User: The target is thioredoxin from Clostridiaceae.

Target sequence: MLEVNGLNFDKEVLGEGKLVVADFWASWCNPCKMLMSILSEVSEEMGEKVKFVKINVEDNPQLAQKFNVKNLPTLMVFNEGELKDMMVGFKPKPQVKSFVQKNL

Starting minibinder: SALAEAFARELLRRLERLYANPDADPEGPEELYIRFLVRMRDAGLSIADLSSETKRRIRRAMREVLERRARQ

Backbone model:
Amino acid sequence: MLEVNGLNFDKEVLGEGKLVVADFWASWCNPCKMLMSILSEVSEEMGEKVKFVKINVEDNPQLAQKFNVKNLPTLMVFNEGELKDMMVGFKPKPQVKSFVQKNL
Amino acid sequence: SALAEAFARELLRRLERLYANPDADPEGPEELYIRFLVRMRDAGLSIADLSSETKRRIRRAMREVLERRARQ
């Protein structure tokens, strides 16, 4: 899963033509690591329809603040450069898949 | 860095108060952590400027506060 930071966010997230799911996470956050494993599986199943990226808040605190991240993990869905939807907290794989699919 | 450690001590104090009483702070632990990181970055600092002990204390405090909140 592509790591995004302040240097490549505009290109990789806002400049991406297909749906982007961005996962905000921190190194101390065990539920974040569990969600990243789920997202890896979902990414393989959804093929090329959706771009999945991860954003470490420790390396990118200004991005996390800009998007008003208040809880971890948080998934944000971007479509054509605009924030479309958000999922807060850990969810099992079926709920994660449904969340992504409803935004296609 | 003495400044980095001062920012970390303030974060730890607020997390300790949240651990003792979830209503002790208007901001949640994740918001406090992100604000701390922003203050560090604005001063030209990062987590790398903290001692290993301070980094471990922050990780422990974050986990403990969140785990206690989850049990409520």

Advisor: All structures and binding effects here are computed estimates, and none has been tested by experiment.

User: What does Gly28Thr do in the binder?

Advisor: It comes out ahead in the prediction. The binder's Gly28, in a loop, has no steady contact with the target, whereas threonine rests against the target's Lys70 and hydrogen-bonds to its backbone. That new foothold probably explains the gain, although contacts also shift along the binder's second helix. Thr28 joins the baseline, the best design so far.

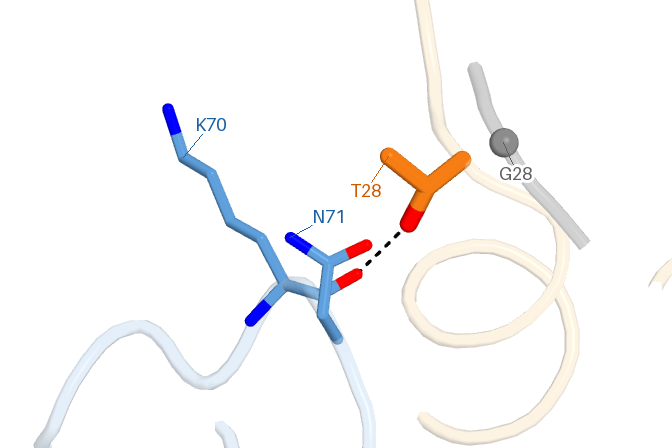
Gly28Thr near the target's Lys70 and Asn71, with the old side chain in gray, the new one in orange and target residues in blue. Only one of the repeated predictions is pictured each time, with dashes for its possible hydrogen bonds; a bond that most other predictions lack is treated as absent in the text.

User: What about Met62Gln, in the binder's third helix?

Advisor: The predicted loss is large. Met62 lies against the target's Trp28, and with glutamine the binder has no reliably modelled placement. Methionine's flexible, nonpolar side chain suits a tryptophan ring, and a polar amide is probably a poor substitute. The baseline keeps Met62.

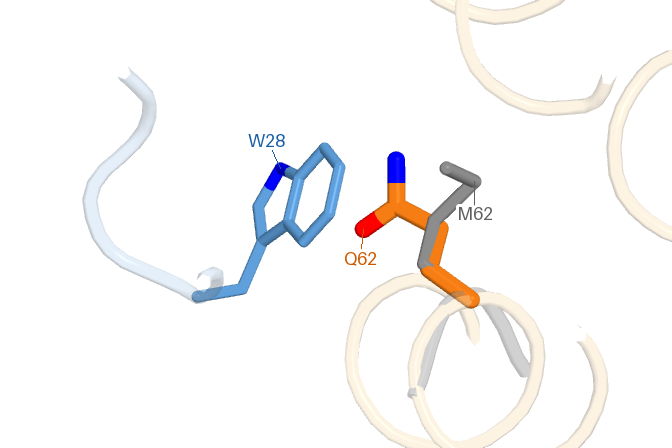
Met62Gln beside the target's Trp28, with the variant laid onto the earlier design's pose.

User: How does Ile34Leu fare in the second helix?

Advisor: It comes out far behind in the prediction. Ile34 touches the target's Val57, Ala64, Gln65 and Val69. Leucine keeps Val57 and Ala64 and adds Pro61, but loses Gln65 and Val69, while the binder's Tyr33 loses its hydrogen bonds to the target's Trp28 and Glu58. Both side chains are nonpolar and equal in size, so the position of the branch seems to matter. Ile34 stays.

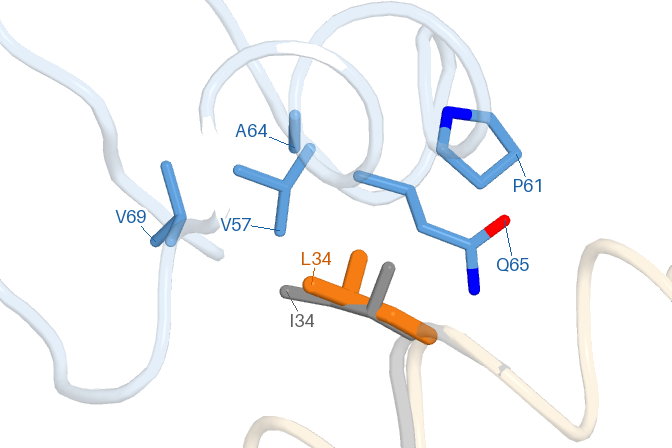
Ile34Leu among the target's Val57, Pro61, Ala64, Gln65 and Val69.

User: And Met62Ala?

Advisor: This is expected to hurt considerably. Alanine makes no lasting contact with the target's Trp28, which methionine reaches. Together with the glutamine result, this suggests that the position needs both length and nonpolar character. The baseline is unchanged.

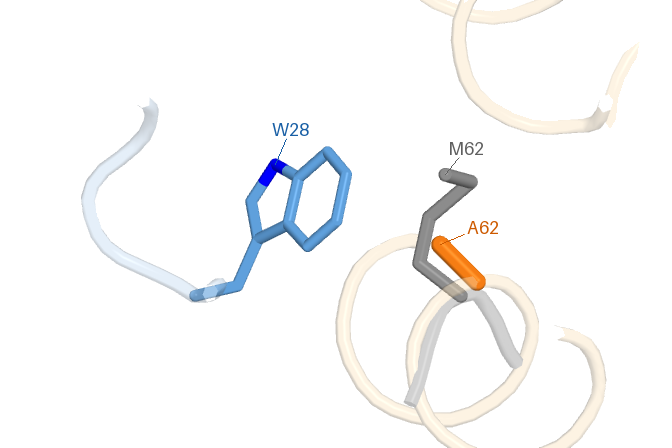
Met62Ala next to the target's Trp28.

User: What happens with Tyr33Lys, in the second helix?

Advisor: It brings a large predicted loss. Tyr33 sits against the target's Trp28 and Glu58 and hydrogen-bonds to both, but the lysine variant yields no dependable complex. Lysine could in principle pair with Glu58, yet its thin, charged chain probably cannot replace a broad ring beside tryptophan. The change is dropped.

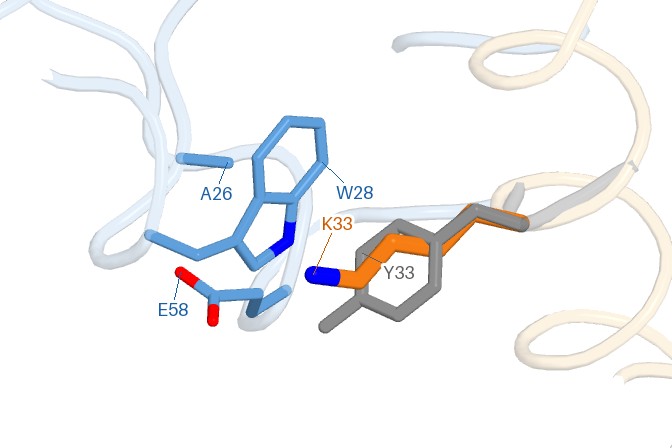
Tyr33Lys laid onto the earlier design's pose, with the target's Ala26, Trp28 and Glu58.

User: How about Glu30Tyr, earlier in that helix?

Advisor: The prediction puts it far behind. Glu30 lies along the target's Lys70, Asn71 and Leu72 and hydrogen-bonds to the Leu72 backbone. Tyrosine reaches the target's Trp28 but gives up that bond and the Lys70 contact, and the binder's Thr28 no longer nestles against Lys70. The ring may be too bulky to sit along this loop. It is not kept.

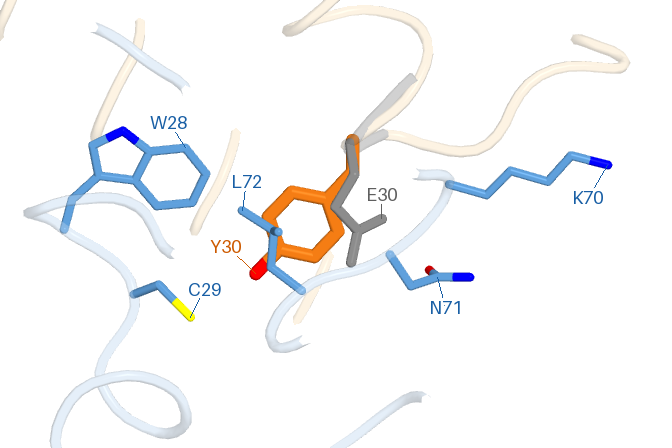
Glu30Tyr with the target's Trp28, Cys29, Lys70, Asn71 and Leu72.

User: What does Tyr33Phe do?

Advisor: It is expected to help. Phenylalanine keeps tyrosine's contacts with the target's Trp28 and Glu58, though without a hydroxyl it forms neither hydrogen bond. The ring therefore seems to be the valuable part. The contacts alone do not explain the gain, but the hydroxyl's bonds may not repay the cost of taking it out of water. Phe33 enters the baseline.

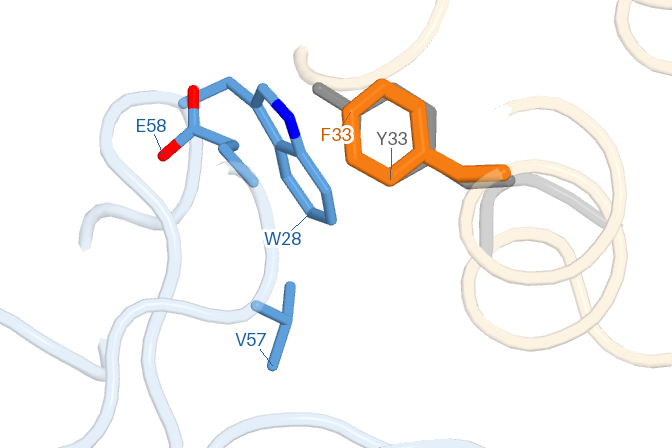
Tyr33Phe beside the target's Trp28, Val57 and Glu58.

User: And Phe33Gln?

Advisor: That is a large predicted loss. Glutamine still touches the target's Trp28 and even hydrogen-bonds to it, but loses phenylalanine's contact with Glu58. With tyrosine and phenylalanine both well ahead of lysine and glutamine, aromatic surface appears to matter more here than polar bonding. Phe33 remains.

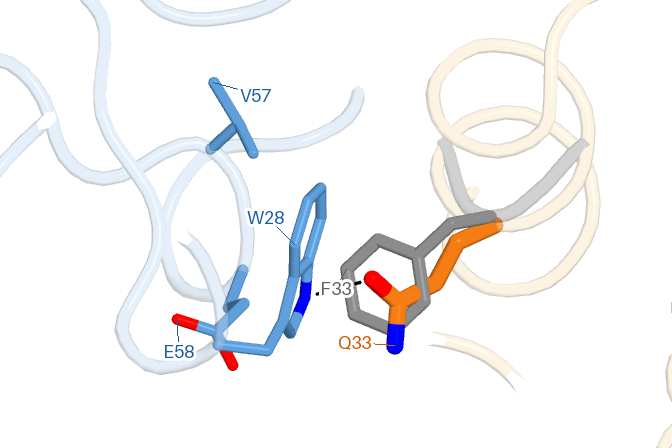
Phe33Gln near the target's Trp28, Val57 and Glu58.

User: What comes of Glu30Val/Arg59Ala/Leu66Gln?

Advisor: Together they come out ahead in the prediction. Val30 keeps glutamate's contacts with the target's Lys70, Asn71 and Leu72 but cannot bond to the Leu72 backbone. In the third helix, Gln66 now makes a hydrogen bond to that backbone and touches the target's Pro31, whereas Leu66 leaned on Trp28. Position 59 only grazes the target with either side chain.

The binder's Phe33 also gains the target's Val57 as Ile34 lets go of it. Handing the backbone bond to Gln66 may be useful, but no single change can be credited. All three pass into the baseline.

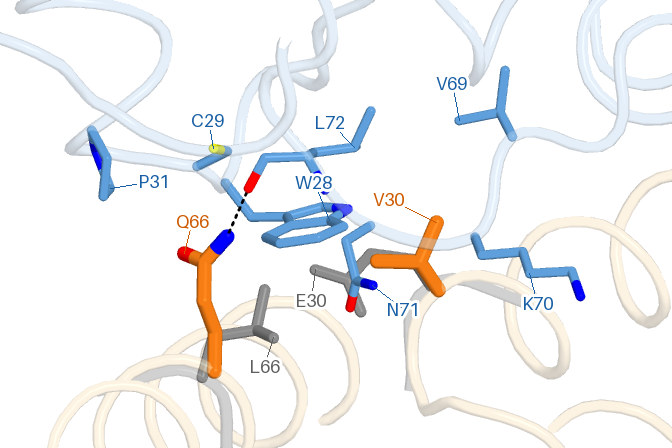
Glu30Val and Leu66Gln with the target's Trp28, Cys29, Pro31 and the stretch from Val69 to Leu72.

User: How does Leu37Gly do, in the second helix?

Advisor: It comes out about level in the prediction. Leu37 meets the target's Glu58 and Pro61, while glycine only brushes Pro61. The binder's Gln66 also loses its Pro31 contact and its bond to the Leu72 backbone. The contacts do not explain why this costs so little, but they caution against treating that bond as essential. The baseline keeps Leu37.

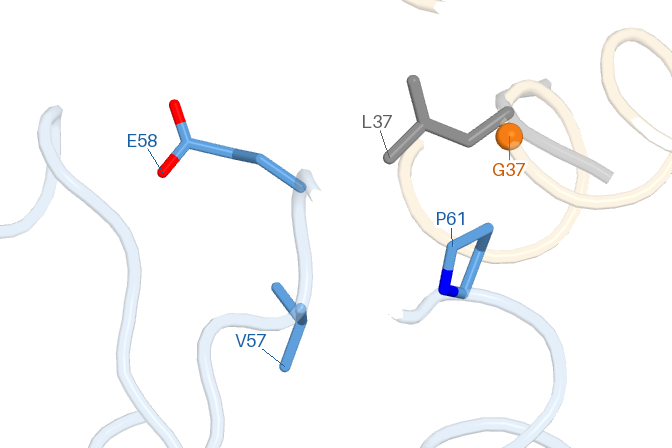
Leu37Gly near the target's Val57, Glu58 and Pro61.

User: What about Val30Glu/Glu31Asn/Ile47Leu?

Advisor: The predicted result is essentially unchanged. Glu30 regains the bond to the target's Leu72 backbone but lacks valine's contact with Lys70. Asn31 touches Lys70 as Glu31 does, and Leu47, in a binder loop, settles against the target's Glu58, which isoleucine hardly reaches. These differences may be small or may offset one another. None is adopted.

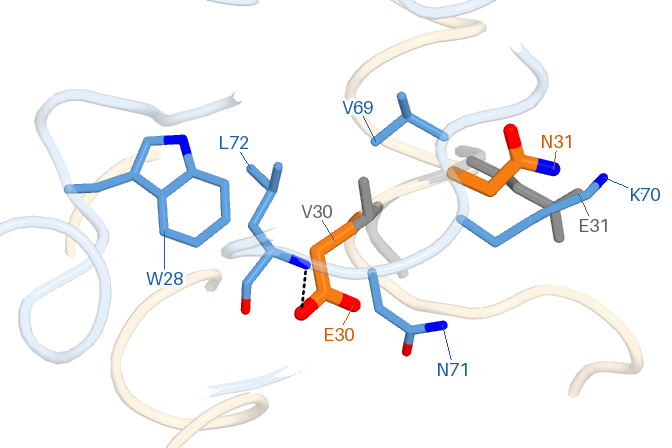
Val30Glu and Glu31Asn with the target's Trp28, Val69, Lys70, Asn71 and Leu72.

User: And Leu32Ile/Leu45Ile/Arg63Gln?

Advisor: This set is expected to hurt. The binder's positions 32 and 45 have no steady target contact before or after. Gln63, in the third helix, stays against the target's Trp28 as arginine does and adds a bond to its backbone, while the binder's Gln66 loses Pro31. The isoleucines might disturb the binder's own fold, but the cause cannot be separated out. The baseline stands.

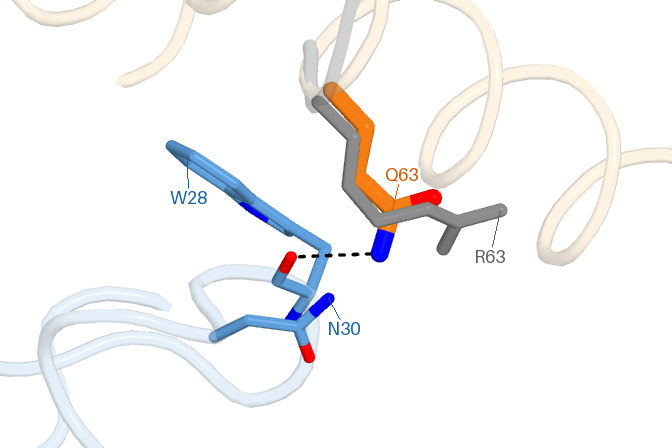
Arg63Gln beside the target's Trp28 and Asn30.

User: What does Glu31Gln do, in the second helix?

Advisor: The prediction shows no real difference. Glutamine lies against the target's Lys70 just as glutamate does. Since removing the negative charge has so little effect, attraction to that lysine probably contributes little from this position. Glu31 is retained.

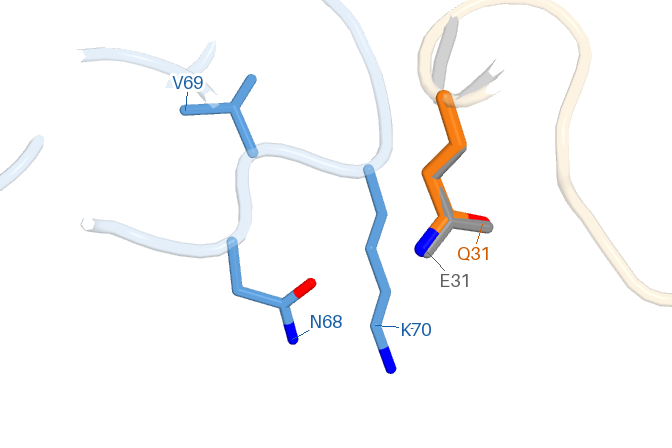
Glu31Gln near the target's Asn68, Val69 and Lys70.

User: How does Val30Gln/Phe33Val/Arg41Lys turn out?

Advisor: It falls far behind in the prediction, with no trustworthy binding arrangement. In the baseline, Val30 lines the target's Lys70 loop, Phe33 covers Trp28, Val57 and Glu58, and Arg41 touches Pro61 and bonds to Gln62 and the Asp59 backbone. Losing the ring at 33 is a plausible cause, given the earlier rounds, but the other changes may contribute. All are set aside.

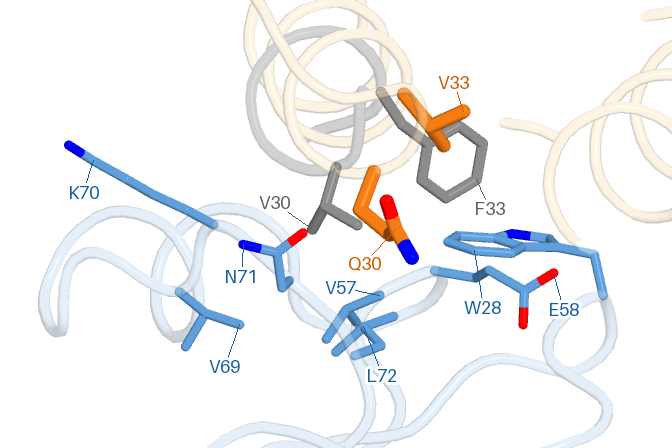
Val30Gln and Phe33Val with the target's Trp28, Val57, Glu58 and the stretch from Val69 to Leu72.

User: What about Phe7Met, in the binder's first helix?

Advisor: It is predicted to be about neutral. Neither side chain has a steady contact with the target, and the binder apparently tolerates this nonpolar swap. The baseline keeps Phe7.

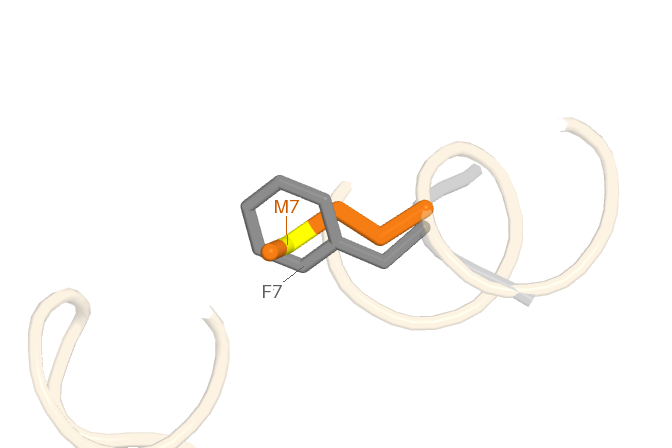
Phe7Met, with no target residue close enough to be drawn.

User: And Ala61Leu, in the third helix?

Advisor: The prediction hardly moves. Although it neighbors the binder's Met62, this position engages the target with neither alanine nor leucine, so the added bulk supplies no new interface. Ala61 stays.

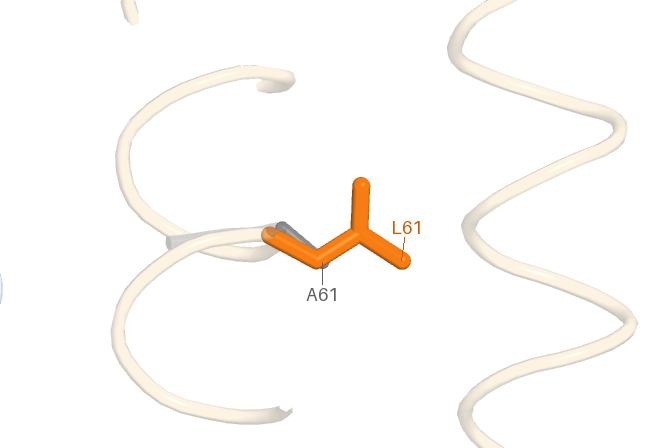
Ala61Leu, with no target residue near enough to show.

User: What happens with Val30Phe/Leu37Asn/Met62Gln?

Advisor: The combination gives a large predicted loss. No convincing pose emerges to replace the baseline's, where Val30 meets the target's Lys70 loop, Leu37 meets Glu58 and Pro61, and Met62 meets Trp28. Met62Gln alone had this effect in an earlier baseline and may be enough here. Phe30 also recalls the unfavorable tyrosine, but neither it nor Asn37 can be judged separately. Nothing is carried forward.

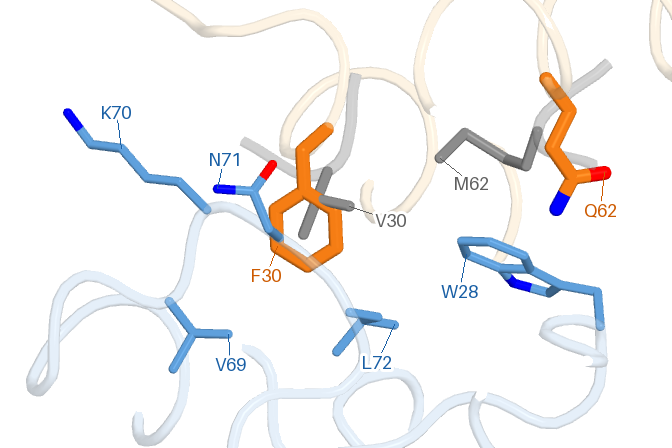
Val30Phe and Met62Gln with the target's Trp28, Val69, Lys70, Asn71 and Leu72.

User: How does Arg41Ala fare, in the second helix?

Advisor: It comes out roughly even in the prediction. Alanine gives up arginine's Pro61 contact and its hydrogen bonds to the target's Gln62 and Asp59 backbone, and only skims Gln62. Those bonds may be worth little because water can serve the same polar groups. The baseline keeps Arg41.

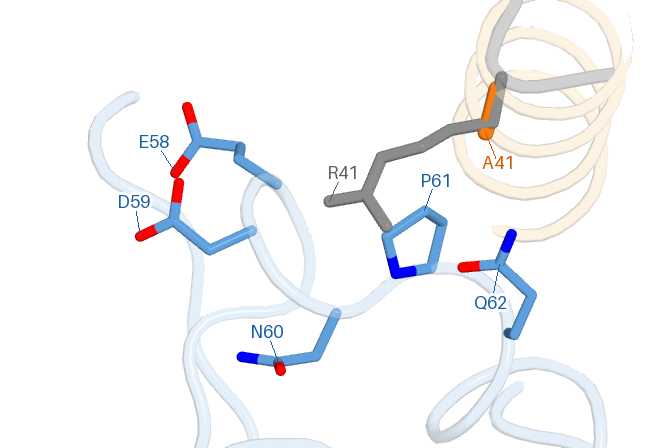
Arg41Ala beside the target's Glu58, Asp59, Asn60, Pro61 and Gln62.

User: Which design is best overall, and what does this target want from a binder?

Advisor: The best carries Gly28Thr/Glu30Val/Tyr33Phe/Arg59Ala/Leu66Gln. It comes out far ahead of the start in the prediction, with a confidently modelled interface.

Final sequence: SALAEAFARELLRRLERLYANPDADPETPVELFIRFLVRMRDAGLSIADLSSETKRRIARAMREVQERRARQ

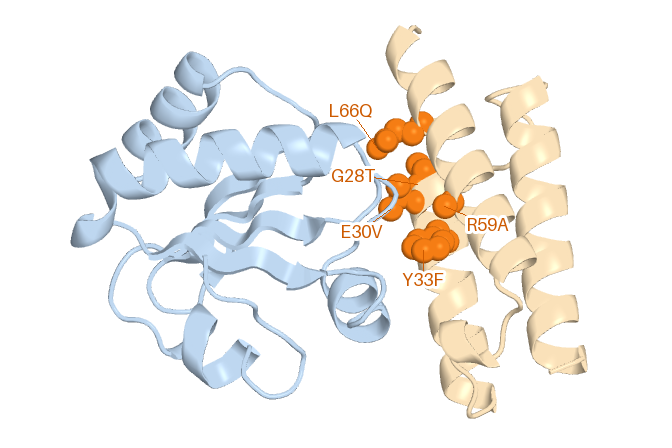
The whole final complex, with the target in pale blue, the binder in pale orange and side chains that differ from the start as orange spheres.

The predictions favor nonpolar cover for the target's Trp28, from an aromatic ring at binder position 33, preferably phenylalanine, and a long methionine at 62. At 34 they favor isoleucine, whose shape fits against the target's Pro61, Ala64, Gln65 and Val69. Along the target's Lys70 to Leu72 loop, they favor threonine at 28 for its backbone hydrogen bond and a modest side chain at 30, where valine and glutamate both fit. Gln66 also bonds to that loop, though its benefit is seen only in combination.

Binder positions 31, 37 and 41 touch the target but appear tolerant, and the changes tried at 7 and 61 offer no predicted gain. The changes to avoid, by these predictions, are lysine or glutamine at 33, a short or polar residue at 62, leucine at 34 and a bulky ring at 30. Close, well-shaped nonpolar contact generally seems to count for more here than additional hydrogen bonds.